# Mutating a nanobody against a DUF1330 protein

The target is a DUF1330 domain-containing protein from Rhodobacterales.

Target sequence: MKKETKMSVLVFALTTPNPNDIEALNIYIGTTKPLLEEVGAEIIQGFEISQTIVGEALPDVVTIVRYPDRAAVDRVFESTEYHALRSIRERAFLKYQIGLVLEQPSQTELNSQPPA

Starting nanobody, numbered sequentially: QVQLVESGGGVVQPGRSLRLSCAASGFTYVIRRMGWYRQAPGKQRELVARIHILFFKINYADSVKGRFTISRDNSKNTMYLQMNSLKPEDTAVYYCAASGRPRGGPLIVHWGQGTQVTVSS

Structure prediction before any mutation:
Amino acid sequence: MKKETKMSVLVFALTTPNPNDIEALNIYIGTTKPLLEEVGAEIIQGFEISQTIVGEALPDVVTIVRYPDRAAVDRVFESTEYHALRSIRERAFLKYQIGLVLEQPSQTELNSQPPA
Amino acid sequence: QVQLVESGGGVVQPGRSLRLSCAASGFTYVIRRMGWYRQAPGKQRELVARIHILFFKINYADSVKGRFTISRDNSKNTMYLQMNSLKPEDTAVYYCAASGRPRGGPLIVHWGQGTQVTVSS
């Protein structure tokens, strides 16, 4: 049986923090940061959107998180700690969307391919 | 309005430690970054340590890596700078800074009034 290649998973978040509830945002950050660390997830890129040029208003913040595998994603988003955050999350953000990116090879897997 | 209040400065001997605190209040928008800058007499203000609150990214000046640690208390709007193994060249006024972007606006940086740190025999 062929050994399954472990593929990192990218998750992106589109968020607009609520300026009128900084306390909720602090609670959210304090709860989610340890969750990401526990599963080996890493924020690899963050963007603060300065202006929407075309279309409907973009969220304020785009965050890209690399998880070691899909099981790690599920461990965070299915955790008791994450589910308990529902009301805090609704206070902390005016916009909150999380998406999975189509599976891509990890950087290690790409670097291990033979030269062309 | 917006207030950044530093505390914890003082006079210490080389090799000792100090812990600076910065309490932030009065913001009507989300603070994105907080950090410590310092300015010695006759020198330009320089970054010491900075944390991005949303991305958990921490940056240190090369001159303080391994000796200084920035941290934040999530239950309080308070940031800290733990300064270990202090050297005379760390002598400066240390400023707390916080920045964010009001919705639809430019990035705004706020500064505290500064706290003096003096490292001498």

Every structure and binding effect described here is predicted by computation, not measured.

## Trial 1: phenylalanine in place of Thr28

Q: What does an aromatic ring do at this CDR1 position?

A: Predicted affinity holds level, and the starting design remains the incumbent. Either side chain only grazes target Pro19.

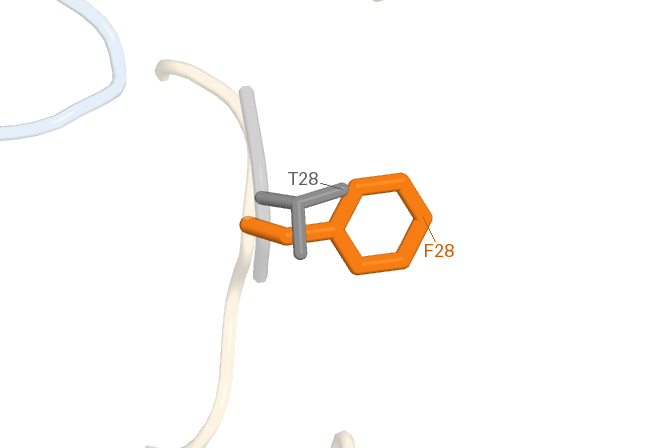
Phenylalanine in place of Thr28, with old side chains gray, new ones orange and target residues, when near enough to draw, blue. Throughout, dashed lines are the polar contacts of just the one model drawn; the text counts only contacts that most of the models share.

## Trial 2: isoleucine in place of Thr28, tyrosine in place of Arg101

Q: What about more hydrophobic residues in CDR1 and CDR3?

A: Computed binding is essentially unchanged, so neither is kept. Binder Ile28 still skims target Pro19, while Tyr101, replacing an arginine without a steady partner, merely brushes target Glu48.

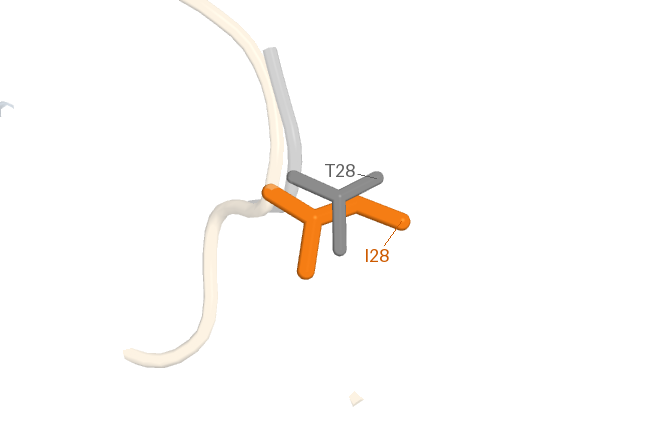
Isoleucine in place of Thr28.

## Trial 3: histidine in place of Arg32, alanine in place of Phe55

Q: How do shorter side chains fare in CDR1 and CDR2?

A: Predicted affinity decreases sharply. The arginine forms salt bridges with target Glu48 and Asp60, and the phenylalanine lies against target Gly46, Phe47, Glu48 and Val61. The mutant cannot be placed reliably, and either loss could be responsible.

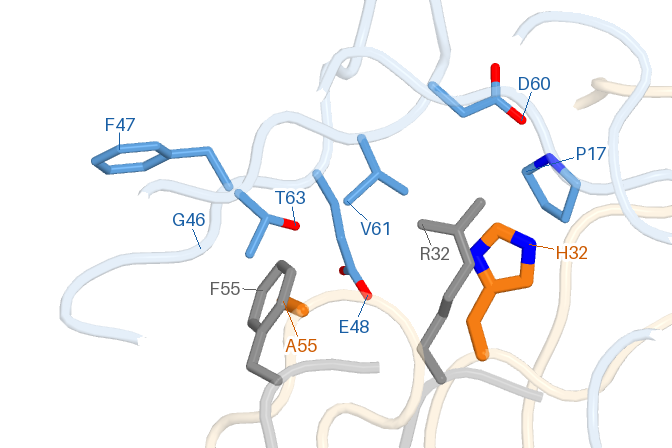
Histidine and alanine in place of Arg32 and Phe55, near target Phe47, Glu48 and Asp60.

## Trial 4: alanine in place of Leu54

Q: What follows from trimming this CDR2 side chain?

A: Computed binding goes down. Leucine rests on target Val61, whereas alanine scarcely reaches target Ile43, and binder Phe55 loses its contact with target Glu48. Leucine's bulk probably supports the local packing.

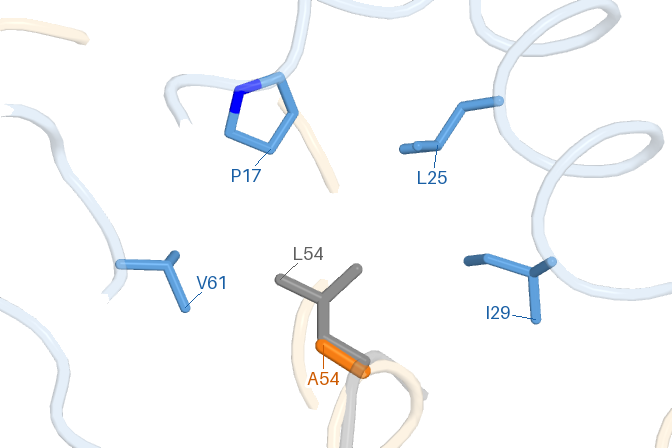
Alanine in place of Leu54, near target Leu25, Ile29 and Val61.

## Trial 5: tryptophan in place of Phe55, glycine in place of Phe56

Q: Suppose one CDR2 ring grows and its neighbor disappears?

A: The pair is predicted to impair binding. In the incumbent, Phe56 sits against target Ile29, Lys33 and Ile43. Glycine has no side chain to fill that space, but the mutant's pose is uncertain and neither mutation is isolated.

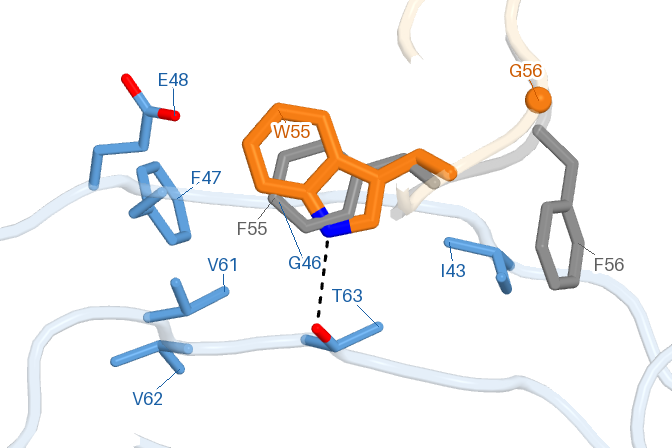
Tryptophan and glycine in place of Phe55 and Phe56, near target Ile43, Phe47 and Val61.

## Trial 6: proline in place of Ile31

Q: How does CDR1 respond to a more constrained backbone?

A: Predicted affinity increases, and this design becomes the incumbent. Neither residue touches the target steadily, so direct contacts offer no explanation. Elsewhere, binder Asn74 meets target Ile29, and binder Arg103 gains a salt bridge to target Asp60. Proline may act through the loop's shape.

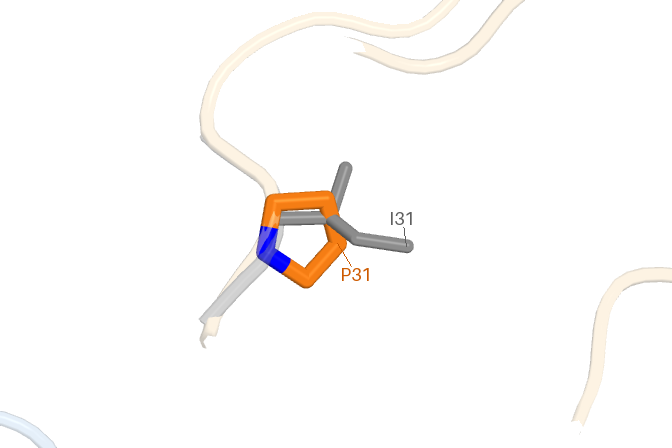
Proline in place of Ile31.

## Trial 7: tyrosine in place of Arg32, arginine in place of Pro102

Q: What if CDR1 loses a charge and CDR3 gains one?

A: Computed binding goes up substantially, and both mutations are kept. Tyrosine gives up the salt bridges to target Glu48 and Asp60 but lies against Glu48 and Val61, a partly nonpolar surface that may suit a ring. Binder position 102 has no steady contact before or after. Binder Pro31 and Leu54 gain target Ile22 and Ile29 respectively, while binder Val30 loses some packing. Neither mutation can claim sole credit.

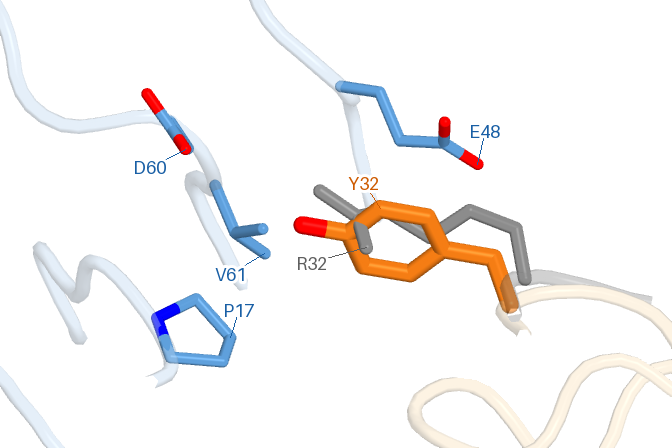
Tyrosine in place of Arg32, near target Glu48, Asp60 and Val61.

## Trial 8: tryptophan in place of Phe55

Q: What does the larger CDR2 ring do alone?

A: Predicted affinity hardly moves, and phenylalanine stays. Tryptophan trades target Glu48 for Ile43 and Thr63, hydrogen bonding to the latter. This tolerance points toward the glycine as the problem in trial 5, although the incumbent has changed since.

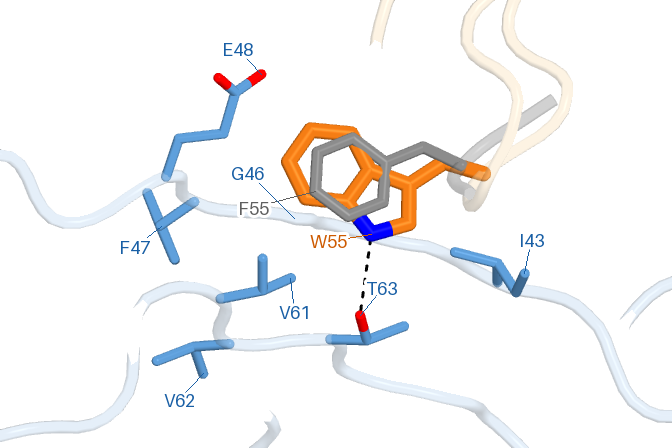
Tryptophan in place of Phe55, near target Ile43, Glu48 and Thr63.

## Trial 9: leucine in place of Pro31, serine in place of Arg103

Q: How does a freer CDR1 combine with a small polar residue in CDR3?

A: By the model, this design is less likely to bind. Leucine loses proline's contact with target Ile22. Serine hydrogen bonds to target Asp60, but lacks arginine's salt bridge and its bonds to the target backbone at Ile49, Leu58 and Pro59. Either mutation could carry the cost.

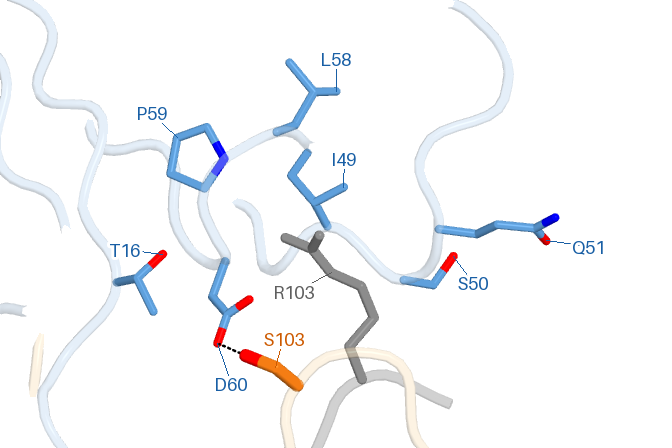
Serine in place of Arg103, near target Ile49, Leu58, Pro59 and Asp60.

## Trial 10: histidine in place of Tyr32

Q: Does the kind of ring matter here in CDR1?

A: Predicted affinity decreases. Histidine hydrogen bonds to target Glu48 but loses Val61, and binder Pro31 and Leu54 part from target Ile22 and Ile29. Tyrosine's broader packing seems worth more than the added polar bond.

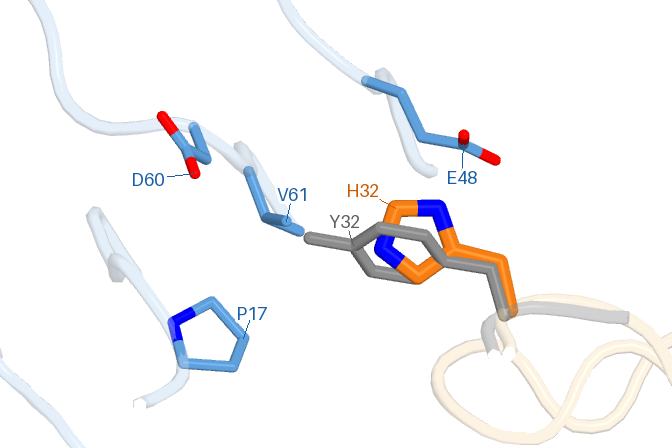
Histidine in place of Tyr32, near target Glu48 and Val61.

## Trial 11: alanine in place of Phe27, histidine in place of Phe55

Q: What happens when CDR1 and CDR2 each exchange a phenylalanine?

A: Computed binding goes down steeply. Alanine only skims target Ile22, where Phe27 sits snugly. Histidine bonds to target Thr63 but leaves Phe47, Glu48 and Val61. Reduced hydrophobic packing at either site is a plausible cause.

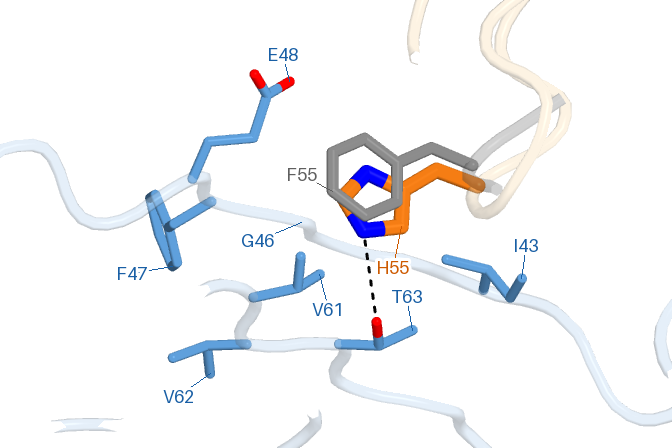
Histidine in place of Phe55, near target Phe47, Val61 and Thr63.

## Trial 12: arginine in place of Tyr32, aspartate in place of Arg33

Q: What comes of rearranging CDR1's charges?

A: The mutations are predicted to impair binding severely. Binder Arg32 regains a salt bridge to target Glu48, but position 33 loses its own, and aspartate may repel that glutamate. Packing against target Ile22 and Ile29 also recedes, as in trial 10.

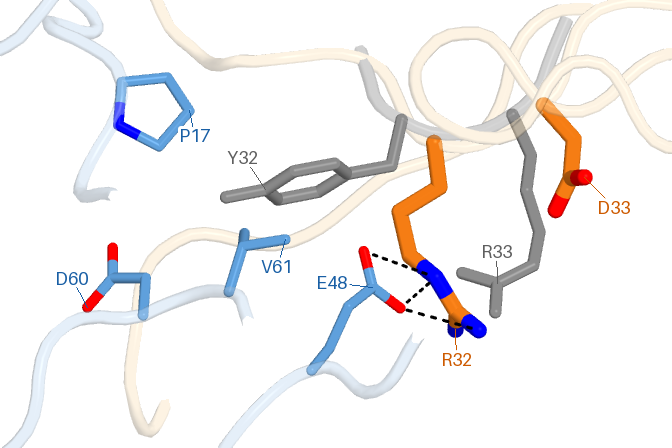
Arginine and aspartate in place of Tyr32 and Arg33, near target Glu48 and Asp60.

## Trial 13: methionine in place of Arg103

Q: How does an uncharged chain fare at this CDR3 position?

A: Computed binding stays level, and the incumbent stands. Methionine abandons arginine's polar network and settles against target Thr16, Pro19 and Leu94. Binder Tyr32 and Ile53 gain target Pro17 and Ile29, and binder Arg101 bonds to the backbone of target Ile49. These gains apparently offset the losses.

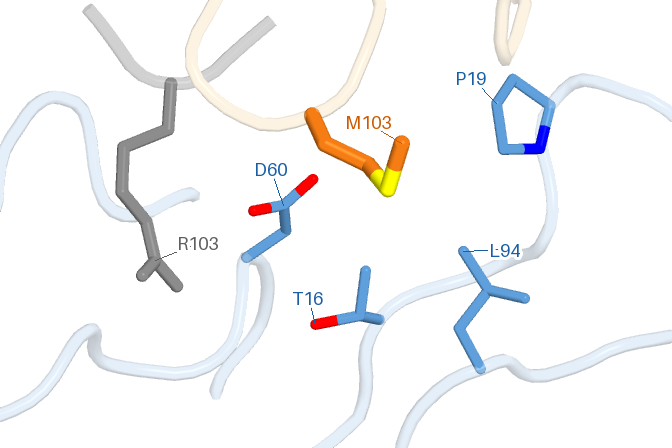
Methionine in place of Arg103, with the old binder overlaid on the new pose, near target Thr16, Pro19 and Leu94.

## Trial 14: arginine in place of Tyr32, tyrosine in place of Arg103

Q: Suppose CDR1 and CDR3 swap these residues?

A: Binding becomes far less likely, by the model. Arg32 forms salt bridges with target Glu48 and Asp60 but misses Val61, and the new tyrosine retains only packing against target Asp60. Salt bridges again seem a poor substitute for binder Tyr32, though both mutations may contribute.

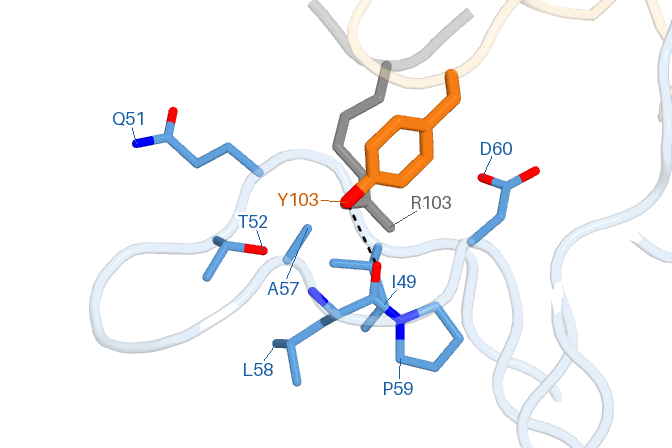
Tyrosine in place of Arg103, near target Ile49, Pro59 and Asp60.

## Trial 15: phenylalanine in place of Thr28, valine in place of Arg103

Q: What about a CDR1 ring alongside a small branched residue in CDR3?

A: Predicted affinity increases, and both mutations join the incumbent. Valine nestles against target Thr16 and Pro19, while binder Tyr32, Ile53 and Arg101 gain the same contacts as in trial 13. Phenylalanine only grazes target Pro19 and is neutral in trial 1, so valine may matter more, but it is never tested alone.

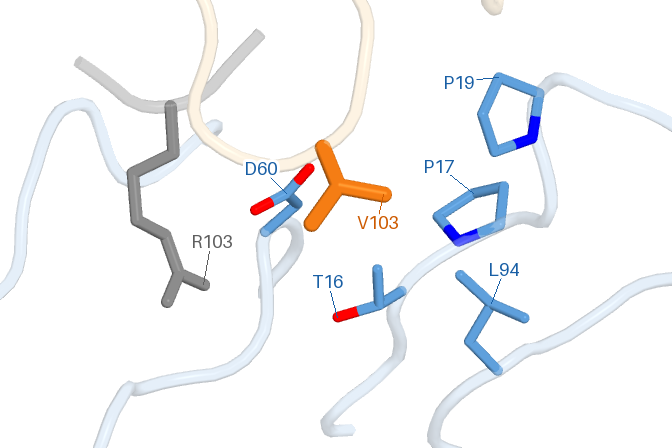
Valine in place of Arg103, with the old binder overlaid on the new pose, near target Thr16 and Pro19.

## Trial 16: phenylalanine in place of Tyr29, tyrosine in place of Arg33

Q: How does CDR1 take these aromatic substitutions?

A: Computed binding goes down. Either ring at binder position 29 just brushes target Pro19 and Ile22. Tyr33 cannot keep the salt bridge to target Glu48, which seems the likelier cause. Binder Arg101 and Arg102 also lose hydrogen bonds to target Ile49 and Asn20.

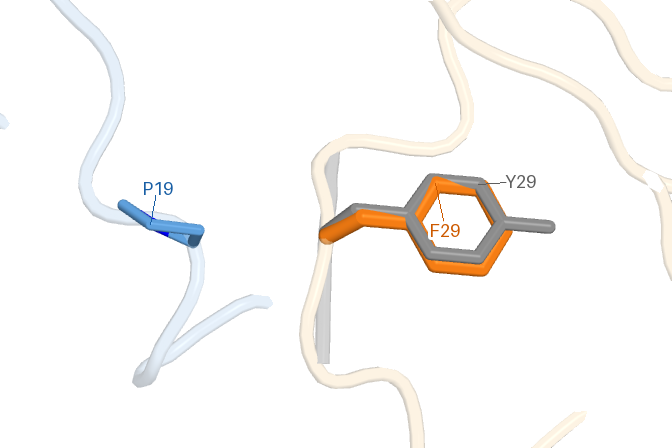
Phenylalanine in place of Tyr29, near target Pro19.

## What the predictions favor

The best design comes from trial 15. It carries Phe28, Pro31, Tyr32, Arg102 and Val103, and its predicted binding is far better than the starting nanobody's.

Final sequence: QVQLVESGGGVVQPGRSLRLSCAASGFFYVPYRMGWYRQAPGKQRELVARIHILFFKINYADSVKGRFTISRDNSKNTMYLQMNSLKPEDTAVYYCAASGRRVGGPLIVHWGQGTQVTVSS

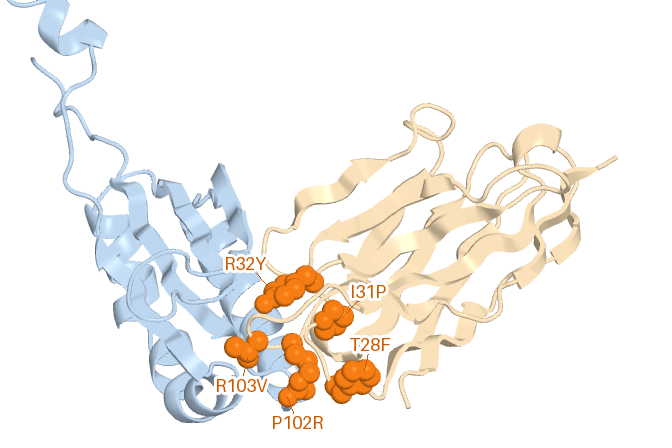
The final complex, with the target pale blue, the binder pale orange and mutated side chains as orange spheres.

In CDR1, the predictions favor proline at 31, tyrosine at 32 against target Pro17, Glu48 and Val61, and arginine at 33 paired with target Glu48. In CDR2, they favor hydrophobic bulk over target Ile29, Ile43, Phe47 and Val61: leucine at 54, phenylalanine or tryptophan at 55, and probably phenylalanine at 56. Binder position 103 accepts arginine facing target Asp60 or a nonpolar chain facing target Thr16 and Pro19, with valine in the best combination.

The predictions argue against shrinking the CDR2 hydrophobes, trading binder Tyr32 for polar bonds and, judging from paired mutations only, removing the positive charge of binder Arg33.